# Substitutions at an Antibody Interface with Faa4p

An isoleucine set between a proline and a glycine marks a loop of Faa4p, a long chain fatty acid-CoA synthetase from Mycobacteriaceae. This loop and the charged helix before it form most of the site modelled against an antibody Fv.

Target sequence: MPMQPTLRRAQSLRSSRTHRKSFPTIGQSFDIEVTRETSGWLIRIPEIGGVTRARHRATVELAAREYIAERTGIPIGYIAIFVARETG

Starting Fv: VH: QVQLVQSGAEVKKPGSSVKVSCKASGGTLYGYTISWVRQAPGQGLEYLGYIFQLLDLINYNEKFKGRVTITADKSTSTAYMELSSLRSEDTAVYYCARSPGRNDDSSYGFDVWGQGTMVTVSS VL: DVVMTQSPLSLPVTLGQPASISCRSSQSLVYSNSNTYLNWFQQRPGQSPRRLIYKASYRASGVPDRFSGSGSGTDFTLKISRVEAEDVGVYYCMQNYDVPITFGQGTKLEIK

The two are predicted to dock like this:
């Protein structure tokens, strides 16, 4: 019998992902805001008051997942990332 | 230093419910995952679920078929686990555990455990 | 569910000798070439579990350096370089990569 993880969804505090257009949800969803800096990317995670950074845009979502898992204790495989705002 | 203090032992009849509390002192639960784990006598550890109260995020182990309800009260820094429709095989020590805090050497897993609450289900 | 399998389940050891406990996961615990979500816990008789190792190989604060963890992917080992009397108890591996969080069956270490 196939087991978990079968259902991963945004929580009610995020009014049903109004910032994303019809992408499926896997895991507990966190919105991030990313800003280009001179030498990398600033990553804000407003829902937990978090800030982290990644050197390359391609690793921003990984850096965010790692930060959230470390900060909250939520298993990393259960975290989904949405880029709600990108500047630069 | 945070400590997790759990409510006292309980003896329950089959078919009833039990609600175990887990109070943080010297810290907070609000920005951390509080997980519940049980251990039947002479057996291993079994995950029940967690709550991340800041965002009201909850995960339940599907094995329990909706019998587990996990809540938390920010004003008292207390998390609760309620197990309903109790059966004799639910006899166990129930633990709460908090995820590690940021910026320490124990960033993953369960670094603070409550003392455990023995729940005995017998007719 | 990620299945965690420990061996041996019973481990009698002579004081002062090394001990080794194996844990295997049914899937990789490494997220994208990043951290490994494998932990080791010690439970002494009558006590709550105590974390020994996180991220497969990092000792938790206050854990003696005779404890070490190694491995990556799906195969992990906890080693005790010289067993002391206070090491008696049950040892569990745990994954916190995905939900539900799962534990190995436990390895009971005892002095023979």
């Amino acid at each position: 019998m196939p087991m978990q993880p079968t259902l991963r969804r945004a929580q009610s505090l995020r009014s049903s992902r109004t910032h994303r257009k019809s992408f499926p949800t896997i895991g507990q969803s966190f919105d991030i805001e990313v800003t280009r800096e001179t030498s990398g990317w600033l990553i804000r995670i407003p829902e937990i008051g978090g800030v982290t950074r990644a050197r390359h845009r391609a690793t921003v979502e990984l850096a965010a997942r790692e930060y959230i898992a470390e900060r909250t204790g939520i298993p990393i495989g259960y975290i989904a990332i949405f880029v709600a705002r990108e500047t630069g | 230093q945070v400590q997790l203090v759990q409510s006292g032992a309980e003896v329950k009849k089959p078919g009833s419910s039990v609600k175990v509390s887990c109070k943080a002192s010297g810290g907070t639960l609000y920005g951390y995952t509080i997980s519940w784990v049980r251990q039947a006598p002479g057996q291993g550890l079994e995950y029940l679920g967690y709550i991340f109260q800041l965002l009201d995020l909850i995960n339940y182990n599907e094995k329990f078929k909706g019998r587990v309800t996990i809540t938390a009260d920010k004003s008292t820094s207390t998390a609760y686990m309620e197990l309903s429709s109790l059966r004799s095989e639910d006899t166990a020590v129930y633990y709460c555990a908090r995820s590690p805090g940021r910026n320490d050497d124990s960033s993953y897993g369960f670094d603070v455990w409550g003392q455990g609450t023995m729940v005995t289900v017998s007719s | 569910d990620v299945v965690m399998t420990q061996s041996p389940l019973s481990l009698p050891v002579t004081l002062g000798q090394p001990a080794s406990i194996s844990c295997r996961s049914s899937q990789s615990l490494v997220y994208s070439n990043s951290n490994t979500y494998l932990n080791w816990f010690q439970q002494r008789p009558g006590q709550s579990p105590r974390r020994l190792i996180y991220k497969a190989s990092y000792r938790a604060s206050g854990v003696p350096d005779r404890f070490s963890g190694s491995g990556s992917g799906t195969d992990f080992t906890l080693k005790i370089s010289r067993v002391e009397a206070e090491d008696v108890g049950v040892y569990y591996c745990m994954q916190n990569y995905d939900v539900p969080i799962t534990f190995g069956q436990g390895t009971k270490l005892e002095i023979k």

Nothing here is measured: the structures are predicted, and each effect is judged from the computed interface. Numbering is sequential along each chain, and residues without a heavy-chain or light-chain label belong to the target. Each round modifies the best design so far, called the template, and substitutions carry forward only when they improve on it.

## 1. Heavy-chain D56N, light-chain Y37P

Heavy-chain D56 has no steady target contact, while light-chain Y37 rests against I76, the loop's isoleucine. The variant scores below the template. Neither new residue holds a contact, and the pose shifts. Proline may cost both the I76 packing and the local backbone shape, although its effect is not isolated.

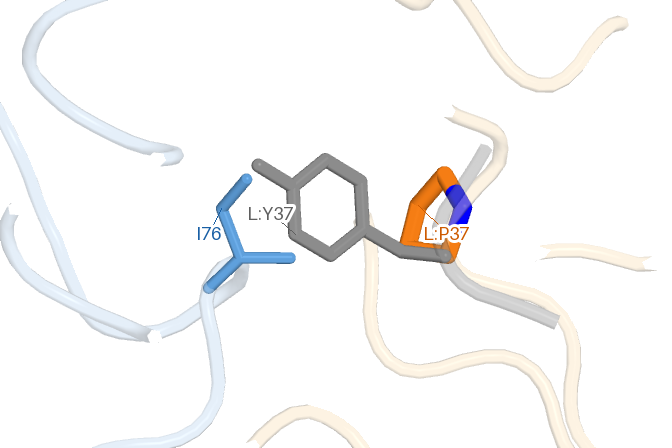
Light-chain Y37P near I76, with the old side chain gray, the new one orange and the target blue. Here and below, any dashes link polar atoms that lie close in one sampled model; the discussion ignores those that don't recur across predictions.

## 2. Heavy-chain T28S, light-chain Y31L/D98G

Light-chain Y31 lies against L62, R65 and I76 and hydrogen-bonds to R65. Light-chain D98 grazes P75, G77 and Y78, and heavy-chain T28 has no regular partner. Together the substitutions are expected to hurt greatly. No reliable pose emerges, so altered packing cannot be distinguished from a loop loosened by glycine.

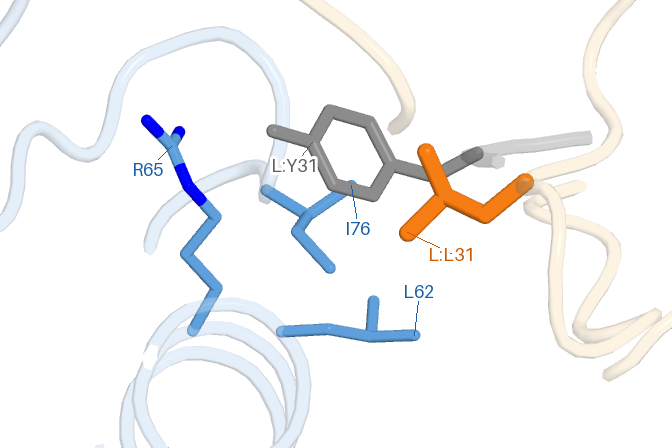
Light-chain Y31L overlaid on the earlier pose, beside L62, R65 and I76.

## 3. Heavy-chain Y50G, light-chain S32D/Y97F

Heavy-chain Y50 hydrogen-bonds to Q28 and contacts I74 and Y78. Light-chain S32 touches L62, while light-chain Y97 meets I76 and shares a backbone hydrogen bond with G77. This design comes out far behind in the prediction and cannot be placed confidently. Removing the heavy-chain ring is a plausible cause, since glycine offers nothing to cover I74 and Y78.

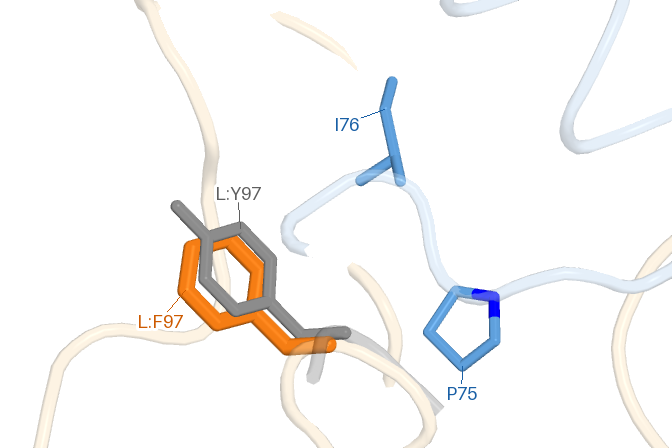
Light-chain Y97F overlaid on the earlier pose, beside P75 and I76.

## 4. Light-chain I101M

Light-chain I101 sits against P75. Methionine is expected to enhance affinity, and the variant becomes the template. The P75 contact persists in a shifted pose, where light-chain K55 gains a salt bridge to E70. A flexible, unbranched side chain may settle more easily against the proline ring.

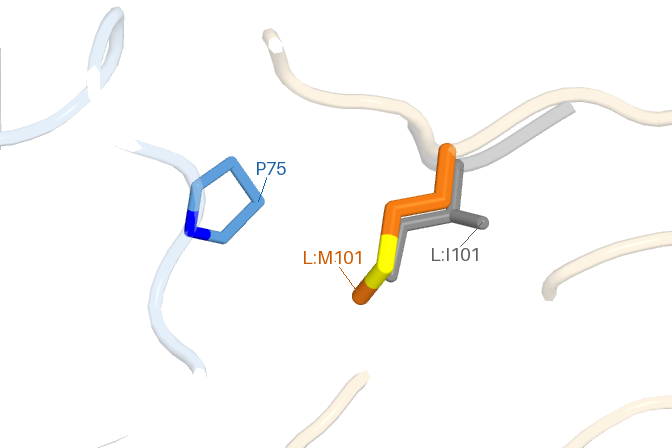
Light-chain I101M beside P75.

## 5. Heavy-chain T33Y

Heavy-chain T33 touches G73 and hydrogen-bonds to the backbone of T72 through both its backbone and its side chain. Tyrosine scores far below the template, leaving no dependable pose. Its ring is probably too large for a position so near the target's main chain.

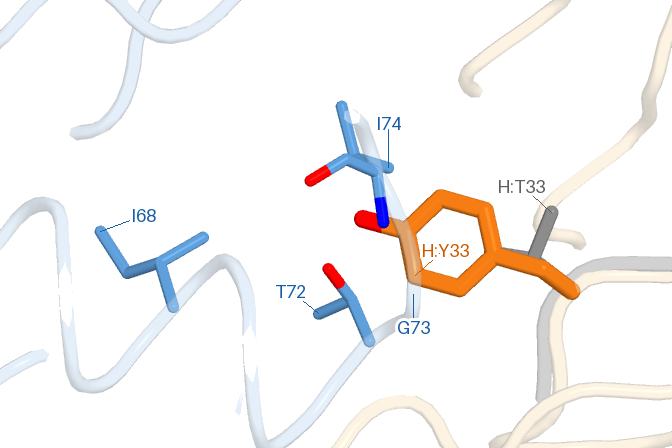
Heavy-chain T33Y overlaid on the earlier pose, with I68, T72, G73 and I74.

## 6. Heavy-chain P100G, light-chain Y31F

Heavy-chain P100 skims the stretch from E70 to G73, and light-chain Y31 contacts L62, R65 and I76, with a hydrogen bond to R65. The pair comes out ahead in the prediction and is carried forward.

Phenylalanine keeps the packing without the hydrogen bond. Glycine still only skims the target, but its neighbour, heavy-chain G101, gains a backbone hydrogen bond with R71. Light-chain Y97 closes against G77, while light-chain S32 loosens from L62 and the E70 salt bridge disappears. Releasing proline's constraint may let CDR-H3 fit the helix end, although either substitution could supply the gain.

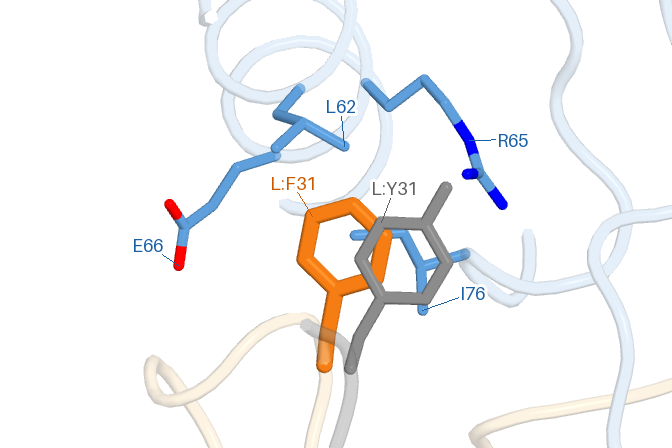
Light-chain Y31F among L62, R65, E66 and I76.

## 7. Heavy-chain R102W/N103S

Heavy-chain R102 holds its positive charge near that of R71, and heavy-chain N103 makes no lasting contact. The variant scores about level with the template. Tryptophan lies against Y67 and R71, but heavy-chain T33 loses its G73 contact and its backbone-to-backbone bond with T72. These losses may offset the relief of charge repulsion.

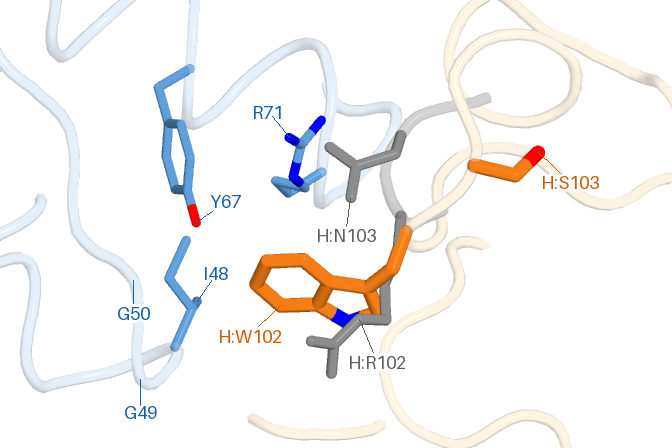
Heavy-chain R102W/N103S with I48, Y67 and R71.

## 8. Heavy-chain F52R/N59H/G101R

Heavy-chain F52 covers I48, T72 and I74, heavy-chain N59 touches Y78, and heavy-chain G101 bonds to the R71 backbone. The substitutions are expected to reduce affinity sharply. The Fv adopts a different pose, with both arginines hydrogen-bonding to S29 and the histidine lacking a steady partner. Heavy-chain R101 also meets F82 and forms a salt bridge with D31. Bulky, charged side chains probably suit neither the hydrophobic patch nor the close approach to R71.

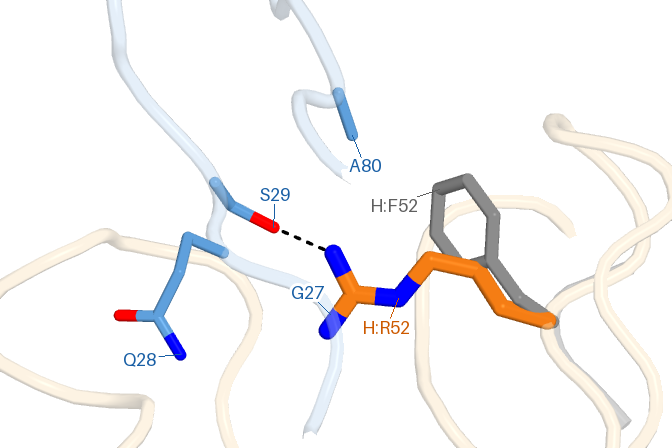
Heavy-chain F52R with G27, Q28, S29 and A80.

## 9. Light-chain Y58N

Light-chain Y58, in CDR-L2, has no consistent target contact. The prediction is essentially unchanged by asparagine. The salt bridge from light-chain K55 to E70 returns, but the new residue also stays out of contact, which likely explains the tolerance.

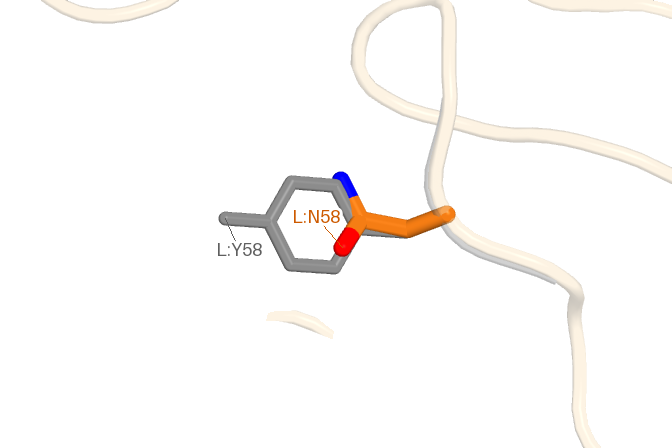
Light-chain Y58N, with no target residue close enough to draw.

## 10. Light-chain S32E

Light-chain S32 now only brushes L62. Glutamate is expected neither to help nor to hurt, so the template stands. The longer side chain reaches L62, but this extra packing apparently adds little alone.

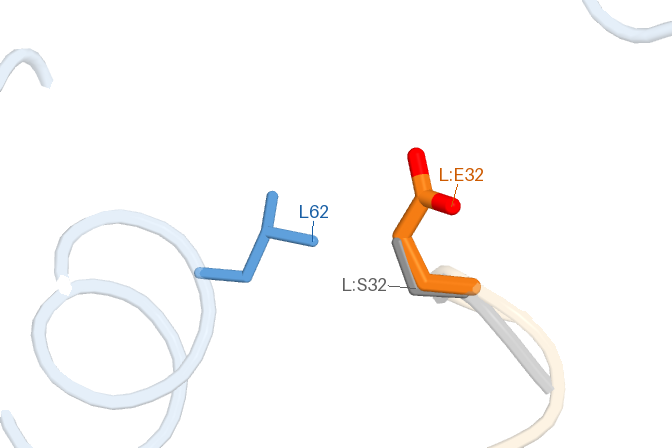
Light-chain S32E beside L62.

## 11. Heavy-chain R102L/D104G, light-chain S32E

Heavy-chain R102 faces the like-charged R71, heavy-chain D104 grazes E70, and light-chain S32 brushes L62. The combination scores above the template and replaces it.

Leucine nestles against I48 and R71, glycine lightly touches R71, and glutamate reaches L62. Heavy-chain T33 loses the same contacts as in round 7, and heavy-chain F52 leaves I74. Because light-chain S32E was neutral alone, the CDR-H3 pair probably drives the gain by removing charges near like charges. Leucine also packs against I48, which tryptophan did not.

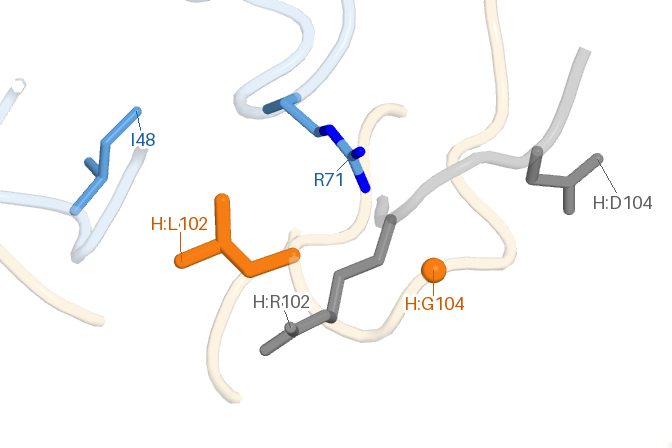
Heavy-chain R102L/D104G with I48 and R71.

## 12. Heavy-chain S99N/G100R, light-chain Y97F

Heavy-chain S99 and G100 skim the helix end around T72 and G73, while light-chain Y97 engages I76 and G77 through packing and backbone hydrogen bonds. The design falls far behind in the prediction, without a trustworthy pose. Crowding at the helix end, with arginine near R71, seems a likelier cause than the lost hydroxyl.

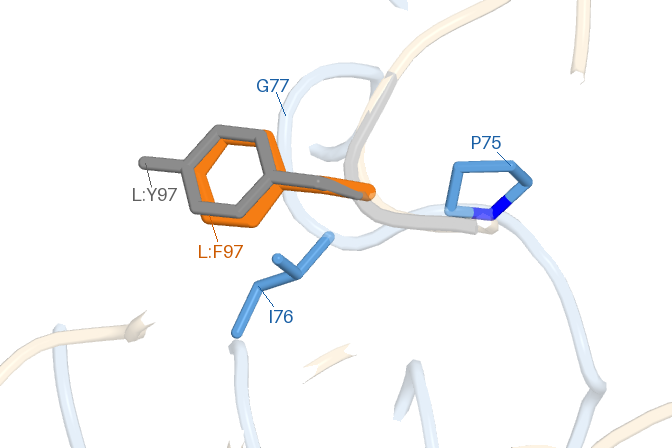
Light-chain Y97F overlaid on the earlier pose, with P75, I76 and G77.

## 13. Light-chain Y97L

Light-chain Y97, lying along I76 and G77, now changes alone. Leucine scores about the same and is not retained. The backbone hydrogen bonds survive without the packing, and in the shifted pose light-chain S34 meets L62 while light-chain F31 leaves E66. The main chain appears to matter more here than the ring.

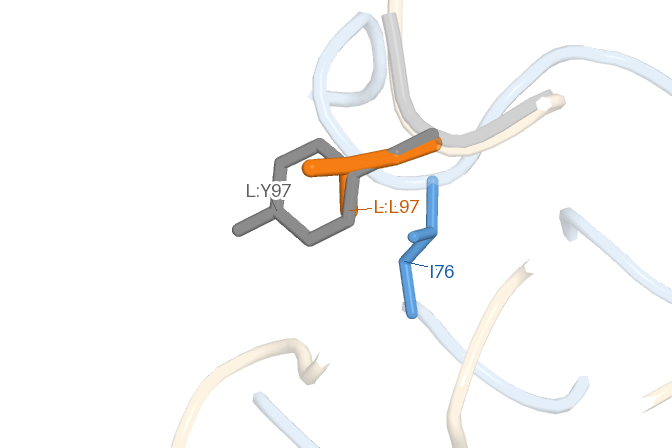
Light-chain Y97L beside I76.

## 14. Light-chain F31L

Light-chain F31 spans L62, R65, E66 and I76. With leucine, predicted affinity hardly changes. Contacts with L62 and I76 remain, and hydrogen bonding to E66 passes from light-chain S34 to light-chain N35. An aliphatic side chain seems sufficient, which suggests that leucine alone does not explain round 2, although the template differed then.

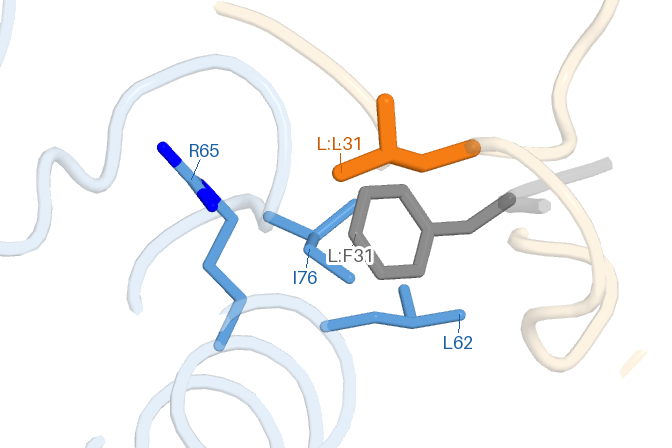
Light-chain F31L with L62, R65 and I76.

## 15. Heavy-chain T33D/G100S

Heavy-chain T33 hydrogen-bonds to the T72 backbone, and heavy-chain G100 lightly touches E70 through G73. The pair is expected to hurt severely, and its placement is uncertain. Charged aspartate cannot donate threonine's hydrogen bond and may be repelled by carbonyls at the helix end; serine could add crowding.

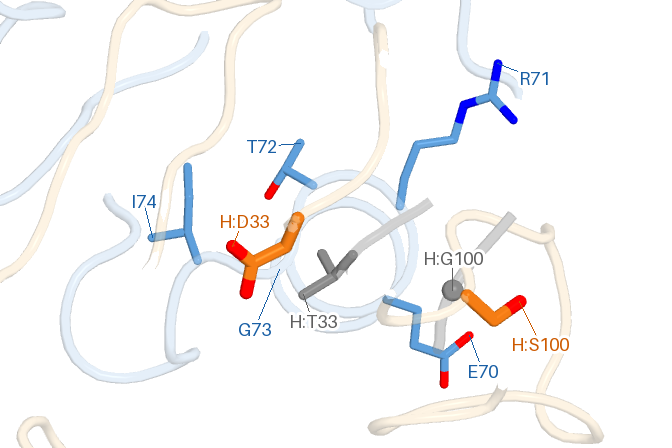
Heavy-chain T33D/G100S with E70 through I74.

## 16. Heavy-chain L57I/Y108R

Heavy-chain L57 rests on Q28 and F30, and heavy-chain Y108 on E70. The variant scores below the template. Arginine adds a salt bridge to E70, but isoleucine trades F30 for I74, heavy-chain L55 leaves E47, and heavy-chain N59 leaves Y78. Disturbed CDR-H2 packing may outweigh the new charge pair, though the two effects are not separated.

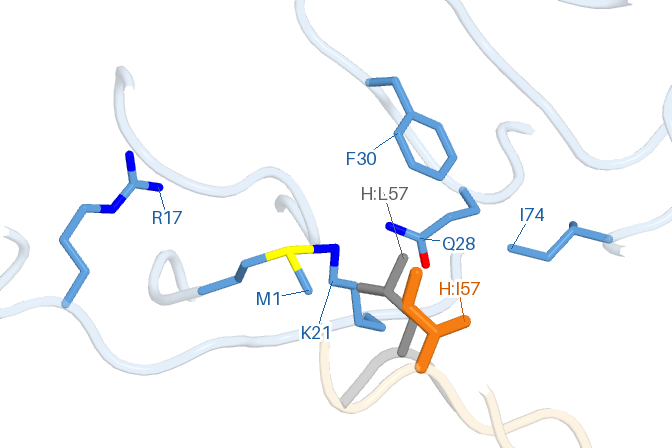
Heavy-chain L57I with Q28, F30 and I74.

## The resulting design and the target's preferences

The best design is that of round 11, which combines heavy-chain P100G/R102L/D104G with light-chain Y31F/S32E/I101M. It scores far above the starting Fv, and its interface is predicted with confidence.

Final Fv: VH: QVQLVQSGAEVKKPGSSVKVSCKASGGTLYGYTISWVRQAPGQGLEYLGYIFQLLDLINYNEKFKGRVTITADKSTSTAYMELSSLRSEDTAVYYCARSGGLNGDSSYGFDVWGQGTMVTVSS VL: DVVMTQSPLSLPVTLGQPASISCRSSQSLVFENSNTYLNWFQQRPGQSPRRLIYKASYRASGVPDRFSGSGSGTDFTLKISRVEAEDVGVYYCMQNYDVPMTFGQGTKLEIK

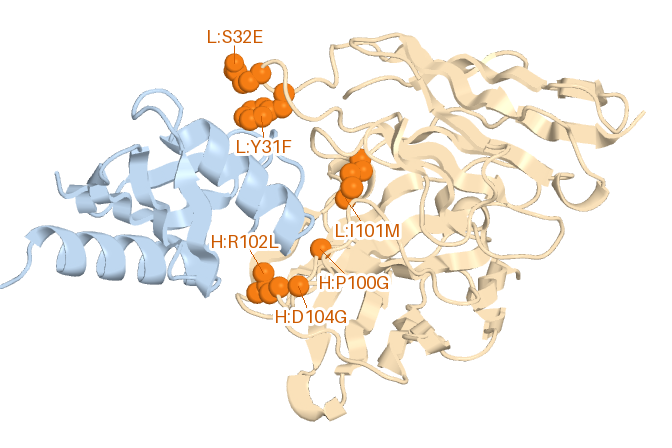
The final complex, with the target pale blue, the binder pale orange and the substituted side chains as orange spheres.

The predictions favor hydrophobic cover for the loop from I74 to Y78, supplied by heavy-chain Y50 and light-chain F31, Y37, V99 and M101. Methionine is preferred to isoleucine against P75. Leucine is tolerated at light-chain position 31, and also at light-chain position 97, where backbone hydrogen bonds persist. Heavy-chain F52, L54, L55 and L57 extend the packing toward I48, E47 and F30.

At the helix end, the predictions favor small, neutral residues: heavy-chain T33 bonding to the T72 backbone, and glycines at heavy-chain positions 100 and 101, followed by heavy-chain L102 against I48 and R71. They disfavor bulk at heavy-chain position 33. On the less direct evidence of combined substitutions, they also disfavor charge near T72 and removal of the rings at heavy-chain positions 50 and 52 or light-chain position 37. A salt bridge to E70 brings no consistent predicted benefit.